# Design review: a minibinder against a Glutamicibacter HNH motif protein

An arginine on a target helix, with small hydrophobic residues to one side and loops to the other, marked the middle of this binding site. The target was an HNH endonuclease signature motif containing protein from Glutamicibacter protophormiae, and the design was a 73-residue minibinder. All structures and effects described here were predicted by computation, and none was measured.

Target sequence: MLLDFGRTRRFVPEVLQRAVLARDRYCLVPGCTAAVEQLEFHHTDPFALGGETKLDKIAPGCKNHHIEFDHEVVKIVWVKGLPWVLLPRDRDPAQRLRRNYSPPGVPTSIPIPE

Starting binder: GPYIPRFSKKEKLELLSILMKLINSAETKEDLDKLVRSIERILEVIADQNKLEGNPEIDKAIKEVKKALKEKQ

Co-folded model of the target and the binder:
């Protein structure tokens, strides 16, 4: 495993990339319309090892938002196996966890867990 | 528009094996609850795609994952 200082640029097998697309569809940031070819797959646990357990650690983001994830300007929060984003207060005064797309029965906005 | 990948038979079986490993690795119901939405979504997509193909090996694997998930919840 390459030494890194963030959640980026480790190898993600193609089948997991495709599973993540089936789960999340888009870059996580609400309103982002980046095409699938523009998406990068972000490991949210930089010290995780092993390939078979990574589905719950991989999140999609476009190149621009991937940079914001790396610098924690936009934070990724995992709730019940789905990744959510917390935008900075100046972009989302409500400070709710948000998704660009949610599976059936899952909202696109929830309060931050206490 | 939104893109949902079309999975091959090999990919479906590989993903179902991955889901089974996730379920089996969960030590408590709370640990499983942390994974449930990812598991359910991927399982739903695979099952929908297999409805048209009707592959019995994939049907069997889907049933095994559903059973494991139910027993551990």
């Amino acid at each position: 495993m390459l030494l890194d200082f963030g959640r980026t640029r480790r190898f993600v097998p193609e089948v997991l990339q495709r599973a993540v697309l089936a789960r999340d569809r888009y870059c996580l940031v609400p309103g982002c319309t980046a095409a699938v070819e523009q998406l990068e797959f972000h490991h949210t646990d930089p010290f995780a090892l092993g390939g078979e357990t990574k589905l719950d650690k991989i999140a999609p983001g476009c190149k621009n938002h991937h940079i914001e994830f790396d610098h924690e300007v936009v934070k990724i929060v995992w709730v019940k196996g789905l990744p959510w984003v917390l935008l900075p207060r100046d972009r989302d005064p409500a400070q709710r966890l948000r998704r660009n797309y949610s599976p059936p029965g899952v909202p696109t906005s929830i309060p931050i867990p206490e | 528009g939104p893109y949902i990948p079309r999975f091959s038979k090999k990919e479906k079986l590989e993903l179902l094996s991955i889901l089974m490993k996730l379920i089996n690795s969960a030590e408590t119901k709370e640990d499983l609850d942390k994974l449930v939405r990812s598991i359910e979504r991927i399982l739903e997509v695979i099952a929908d795609q297999n409805k048209l193909e009707g592959n019995p090996e994939i049907d069997k694997a889907i049933k095994e994952v559903k059973k494991a998930l139910k027993e551990k919840q």

The binder's N-terminal loop lay across target Arg18, Leu21, Ala22, Arg25 and Val36, and its first helix met target Val15, Arg18 and Ala19. Its second helix ran past that central arginine, Arg23, and contacted the target loop bearing Lys80 and Gly81. Each step applied mutations to the reference, meaning the best binder up to that point.

## Step 1: E14N/L35Y/E44S

E14N/L35Y/E44S in the binder was expected to lower affinity for the target and was not kept. Binder Leu35, on the second helix, had rested against target Asp56, whereas binder Glu14 and Glu44 only grazed target Val15 and Pro104, respectively. The variant could not be placed reliably on the target. A bulky tyrosine may have crowded the Asp56 loop, but its effect could not be separated from the loss of the glutamates.

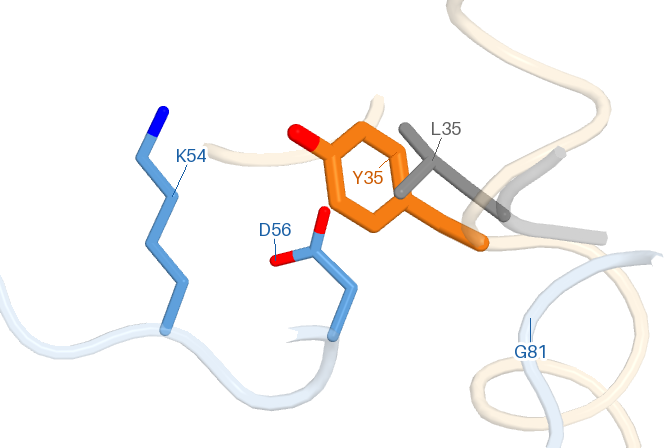
L35Y near target Lys54, Asp56 and Gly81, with the old side chain in gray, the new one in orange and target residues in blue. Dashes in these pictures mark polar contacts in a single prediction; some don't hold up in repeat predictions, and the text doesn't count them.

## Step 2: K34Q

With K34Q made, the binder was predicted to bind about equally well, and the reference stood. Binder Lys34, on the second helix, formed a hydrogen bond from its main chain to that of target Gly81, and glutamine preserved it. Such a bond uses no side-chain atoms, which probably explained why the positive charge was dispensable.

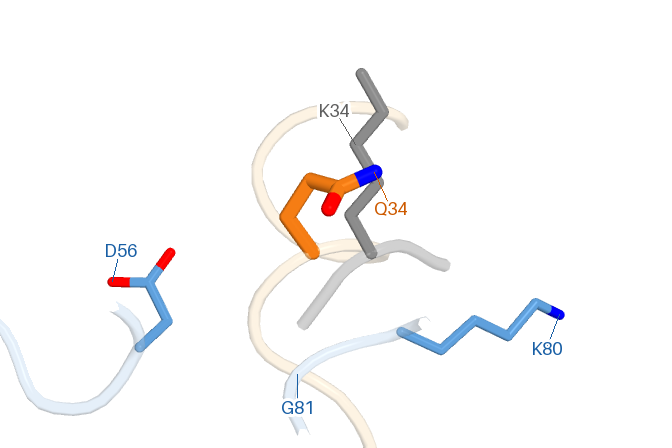
K34Q beside target Asp56, Lys80 and Gly81.

## Step 3: R6M

Carrying R6M, the design was predicted to be a weaker binder than the reference, so the arginine stayed. Binder Arg6, in the N-terminal loop, had hydrogen-bonded to target Arg18 through its backbone, and the variant gave no dependable binding geometry. Methionine offers the same backbone atoms, so that contact did not explain the result.

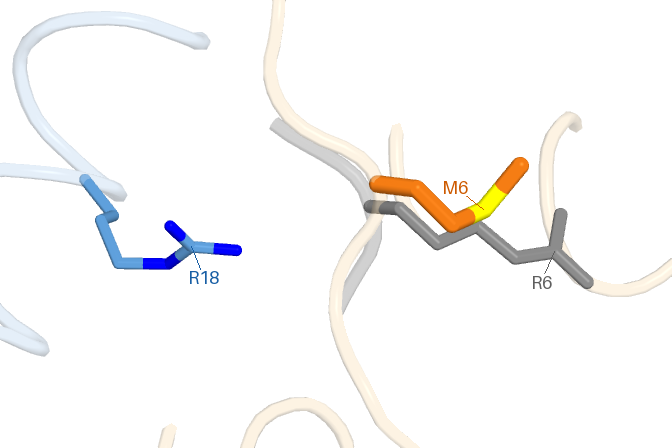
R6M shown with target Arg18.

## Step 4: S38V

S38V seemed to hurt predicted binding and was set aside. Binder Ser38, on the second helix, had hydrogen-bonded to target Arg23 and the backbone of target Gly81, bridging a helix and a loop of the site. With valine, the complex became uncertain. Valine has no hydroxyl, and a likely cost was covering those polar groups without offering them a partner.

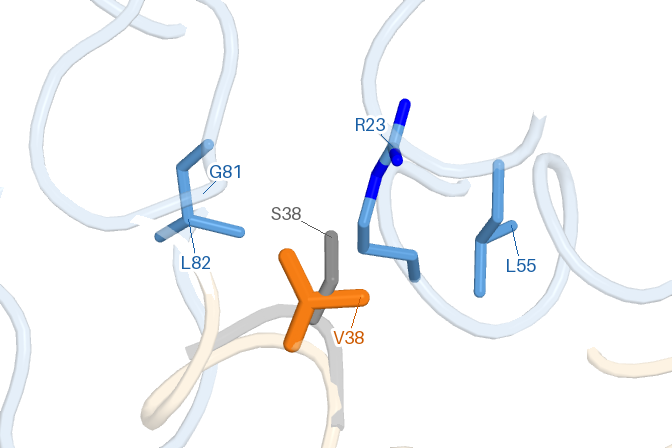
S38V among target Arg23, Leu55, Gly81 and Leu82.

## Step 5: E11R

E11R was expected to lower affinity sharply and was rejected. Binder Glu11, on the first helix, had lain against target Val15 and formed a salt bridge with target Arg18. No trustworthy arrangement emerged for the variant. Reversing the charge would put a long cationic side chain beside Arg18, plausibly turning attraction into repulsion.

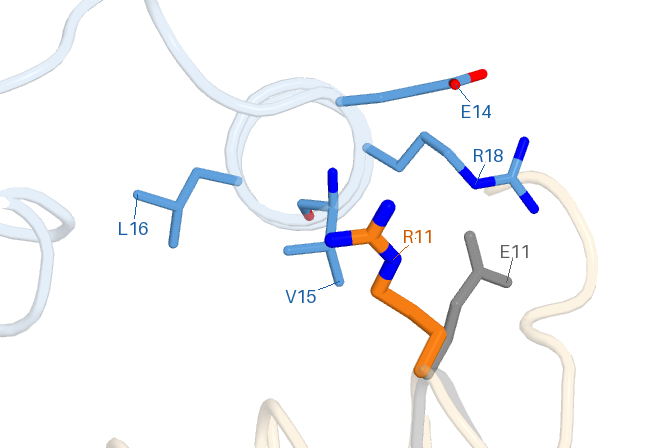
E11R facing target Glu14, Val15, Leu16 and Arg18.

## Step 6: Y3I/I18R/I42D

Once Y3I/I18R/I42D was made, the binder was predicted to bind far worse, leaving the reference unchanged. Binder Tyr3 had covered target Leu21 and Val36, binder Ile18 had brushed target Leu16, and binder Ile42 had sat on target Ala19. The variant's position on the target was unresolved. It had lost an aromatic ring and gained charges facing a nonpolar patch, where shedding water is costly, and any of these changes could have contributed.

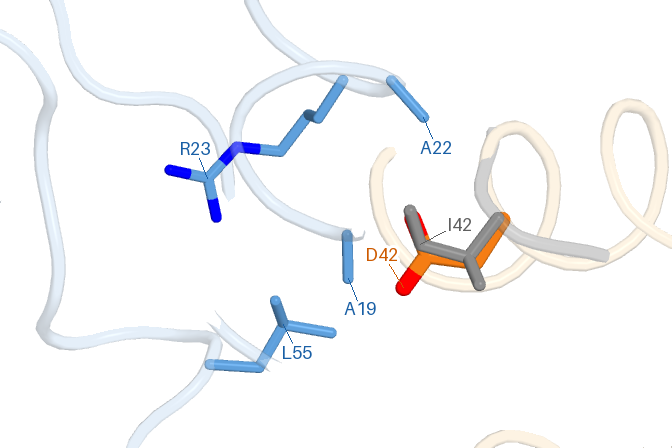
I42D with target Ala19, Ala22, Arg23 and Leu55.

## Step 7: P2R/R6K/E44Y

Carrying P2R/R6K/E44Y, the binder was about level with the reference in predicted affinity and did not replace it. Binder Pro2 had leaned on target Arg25, which the new arginine scarcely reached. Binder Lys6 retained the backbone hydrogen bond to target Arg18, while binder Tyr44 gave up the glutamate's faint contact with target Pro104 and found no lasting partner.

Unless opposing effects cancelled, positions 2 and 44 were permissive. The tolerance of lysine at position 6, where methionine had fared worse, hinted that a positive or strongly hydrophilic side chain suited this loop.

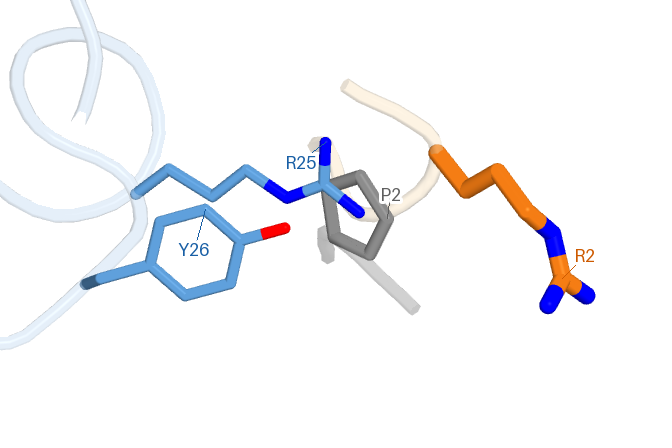
P2R next to target Arg25 and Tyr26.

## Step 8: K34G/L35S/S38V

K34G/L35S/S38V appeared to hurt modelled binding severely and was discarded. The original residues had held the binder's second helix against target Gly81, Asp56 and Arg23, and without them no convincing complex formed. S38V had already been unfavorable alone. The larger loss here may have come from glycine loosening the helix, or from serine covering less of the Asp56 loop than leucine had.

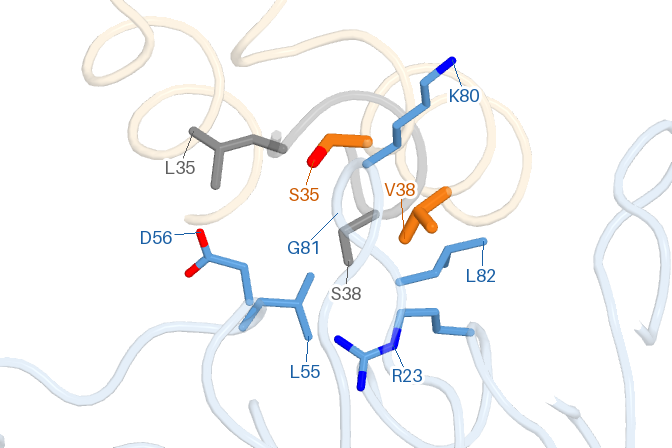
S38V and L35S with target Arg23, Leu55, Asp56 and Gly81.

## Step 9: E11Q

E11Q was expected to leave affinity essentially intact, and the reference kept its glutamate. Binder Gln11 lost the salt bridge and only skimmed target Glu14, Val15 and Arg18, while binder Ile18 settled onto target Leu16. Either the exposed salt bridge was worth little or the new packing compensated for it. Read alongside E11R, this suggested that introducing arginine had mattered more than losing the negative charge.

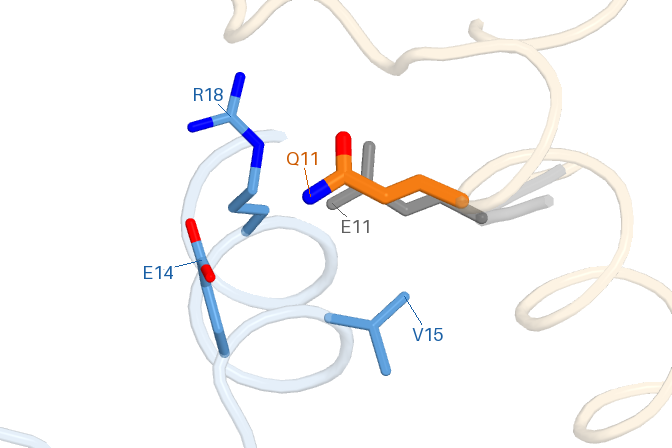
E11Q opposite target Glu14, Val15 and Arg18.

## Step 10: D33P

With D33P made, the binder was predicted to bind worse, and the mutation was dropped. Binder Asp33 had lain against target Lys80, but the variant's contacts could not be established. Proline lacks the amide hydrogen used in helical bonding and restricts the backbone, so it may have distorted the second helix where it met the target loop.

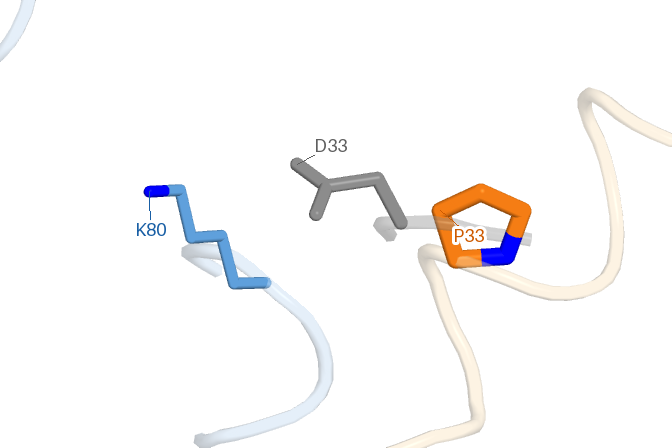
D33P beside target Lys80.

## Step 11: P2G/D33E/S38T

Carrying P2G/D33E/S38T, the design was predicted to be a stronger binder and became the new reference. Binder Thr38 kept serine's hydrogen bonds to target Arg23 and Gly81 and added packing against target Arg23 and Leu55. Binder Gly2 and Glu33 touched target Arg25 and Lys80, respectively, more lightly than their predecessors had, and binder Ile4 came to rest on target Ala22.

Threonine has roughly valine's shape but retains a hydroxyl, which supported the idea that S38V had suffered from lost hydrogen bonding. Its methyl group offered one explanation for the gain and a resettled N-terminal loop offered another, but no variant separated them.

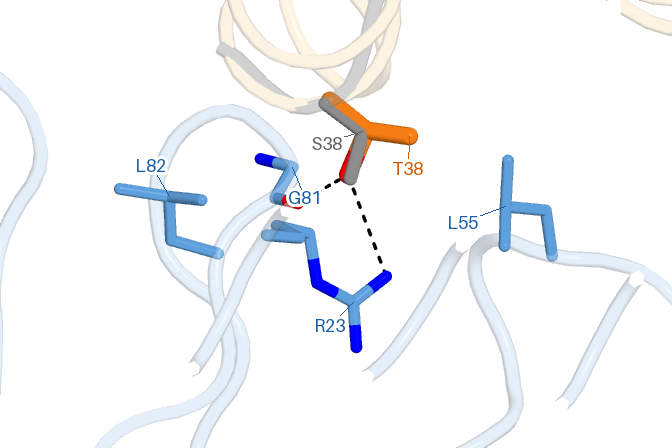
S38T surrounded by target Arg23, Leu55, Gly81 and Leu82.

## Step 12: R37G

R37G seemed to help predicted binding greatly and was carried forward. Binder Arg37 had packed against target Lys80, Leu82 and Val106. Glycine surrendered that packing but kept the main-chain hydrogen bond with Lys80, and neighboring binder Thr38 gained a backbone-to-backbone bond with target Gly81.

Glycine usually destabilizes a helix, yet this lone mutation was enough for the gain. Removing the side chain probably let the second helix fit more closely against the target loop. The arginine, for all its contacts, may have acted as a spacer.

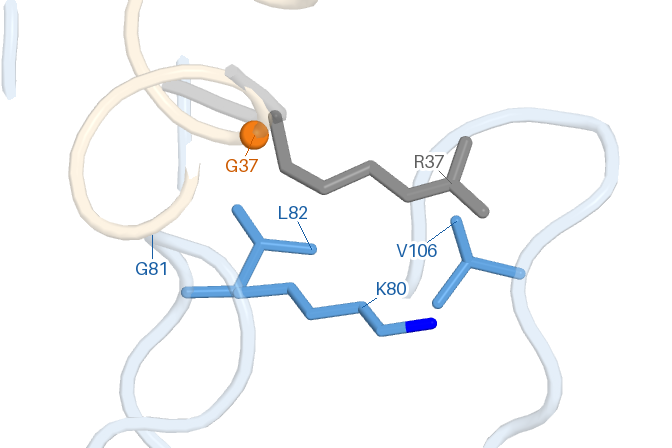
R37G against target Lys80, Gly81, Leu82 and Val106.

## Step 13: E14D/L15G/L35F

E14D/L15G/L35F was expected to lower affinity greatly and was not adopted. Binder Glu14 and Leu15 had covered target Val15, with Leu15 also reaching target Ala19, while binder Leu35 met target Asp56. The variant had no reliable placement. Glycine at position 15 may have stripped hydrophobic packing and weakened the first helix. An aromatic residue at position 35 again accompanied a loss, although neither occasion isolated it.

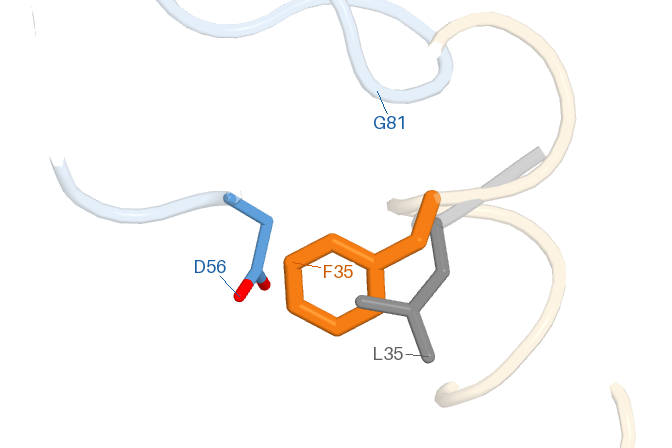
L35F near target Asp56 and Gly81.

## Step 14: R6L/G37A/E44M

Once R6L/G37A/E44M was made, the binder was predicted to bind far worse, and the reference held. Binder Leu6 retained the backbone bond to target Arg18, and binder Met44 lay on target Pro104 as the glutamate had. Binder Ala37, however, pressed against target Leu82, and the bonds between main chains from binder position 37 to target Lys80 and from binder Thr38 to target Gly81 disappeared.

Even a methyl group therefore seemed able to hold the helix off the loop, consistent with the benefit of R37G. Alanine could not take all the blame, since a hydrophobic residue at position 6 had already been unfavorable alone.

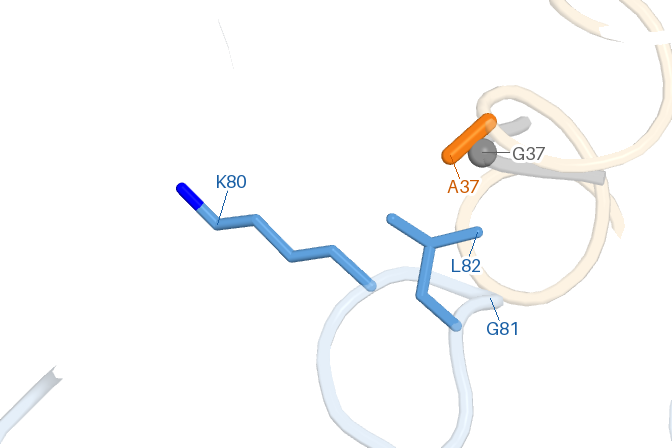
G37A alongside target Lys80, Gly81 and Leu82.

## Step 15: E14V/T38V/V45Y

Carrying E14V/T38V/V45Y, the design was modelled as a much weaker binder than the reference and went no further. Binder Thr38 had linked target Arg23, Leu55 and Gly81, while binder Glu14 and Val45 rested on target Val15 and Ala22, respectively. The new complex was too uncertain to interpret. Losing the hydroxyl at position 38 echoed S38V, and tyrosine may also have been too large for the space over Ala22.

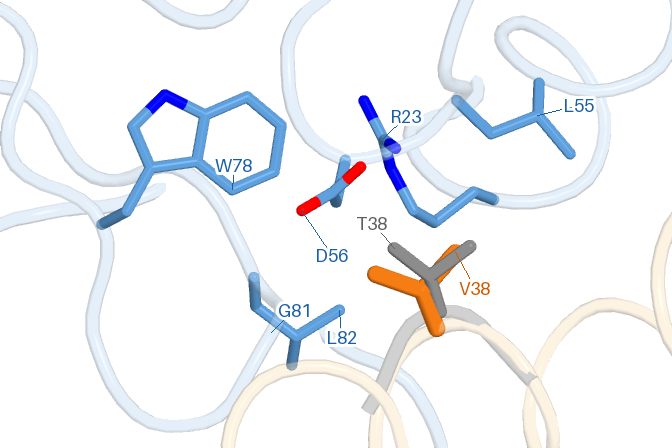
T38V with target Arg23, Leu55, Trp78 and Gly81.

## Step 16: Y3F/I42L/V45L

Y3F/I42L/V45L appeared to hurt computed binding badly and was not retained. Binder Phe3 still contacted target Val36 but lacked the main-chain hydrogen bond that Tyr3 made with target Arg25 in the reference. Binder Leu42 packed more fully against target Ala19 and Leu55 than isoleucine had, and binder Leu45 stayed on target Ala22.

Apart from the lost loop bond, the contacts did little to explain so large a drop. Conservative substitutions and fuller packing were no guarantee of a better prediction.

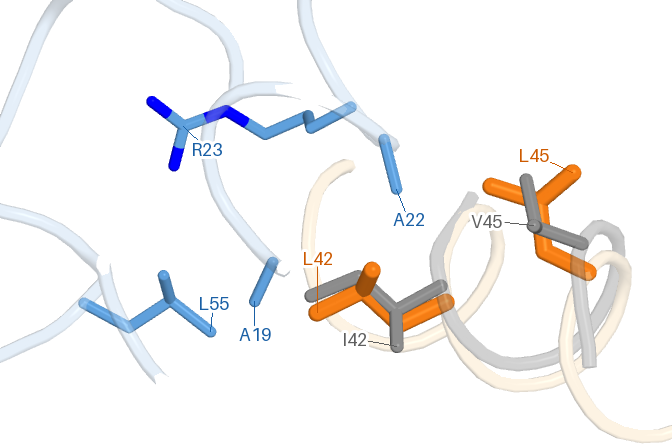
I42L and V45L over target Ala19, Ala22, Arg23 and Leu55.

## Step 17: L22M/L35K/K51A

L22M/L35K/K51A was expected to raise affinity, and the variant became the reference. Binder Met22, on the first helix, packed against target Leu55 and Asp56, which leucine had only grazed. Binder Lys35 replaced a nonpolar contact with target Asp56 by a salt bridge. Binder position 51 had no persistent target contact before or after, and binder Ile18 lost its packing on target Leu16.

Lysine plausibly suited the carboxylate better than leucine, and flexible methionine offered extra reach, but the gain belonged to the mutations as a set.

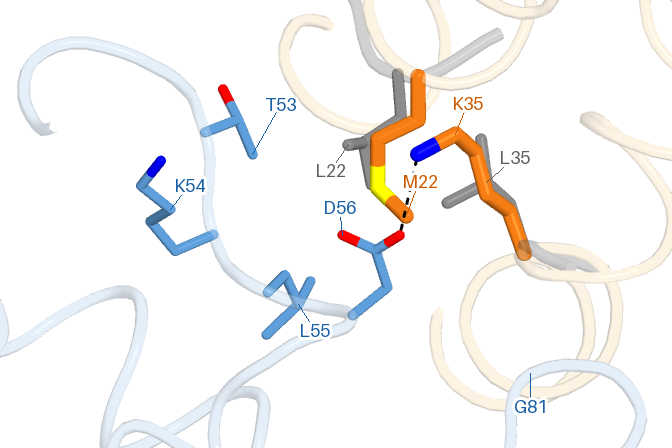
L22M and L35K beside target Thr53, Lys54, Leu55 and Asp56.

## The resulting design

The best design carried P2G/L22M/D33E/L35K/R37G/S38T/K51A, accumulated in steps 11, 12 and 17. It was predicted to bind far better than the starting binder, and its interface was modelled with confidence.

Final binder: GGYIPRFSKKEKLELLSILMKMINSAETKEDLEKKVGTIERILEVIADQNALEGNPEIDKAIKEVKKALKEKQ

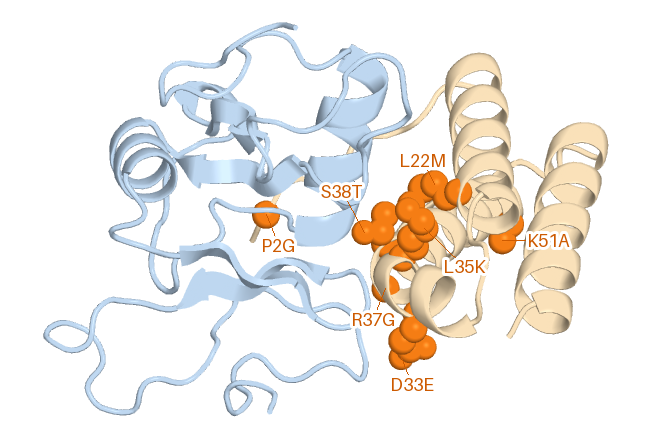
The whole final complex, with the target in pale blue, the binder in pale orange and side chains that differ from the start as orange spheres.

## What this target wanted from a binder

The predictions most clearly favored a close backbone fit between the binder's second helix and target Lys80 and Gly81. That meant glycine at binder position 37 and a small hydroxyl-bearing residue at 38, where threonine also packed against target Arg23 and Leu55. Binder position 34 bonded through its backbone and accepted glutamine. Near target Asp56, the favored combination included binder Lys35 and Met22.

Along the target helix, the favored designs kept nonpolar binder Pro5, Phe7, Leu15, Ile42 and Val45 over target Val15, Ala19 and Ala22, with binder Tyr3 on target Val36. Binder Arg41 hydrogen-bonded to target Ala22 and Tyr101, although, like Pro5 and Phe7, it was never varied. Near target Arg18, the predictions accepted glutamate or glutamine at binder position 11 and arginine or lysine at 6.

Single mutations argued against methionine at binder position 6, arginine at 11 or 37, proline at 33 and valine at 38. Less certainly, because the evidence came from combinations, the predictions also favored avoiding alanine at 37, aromatics at 35, glycine at 15, charges at 18 and 42, and larger side chains at 45.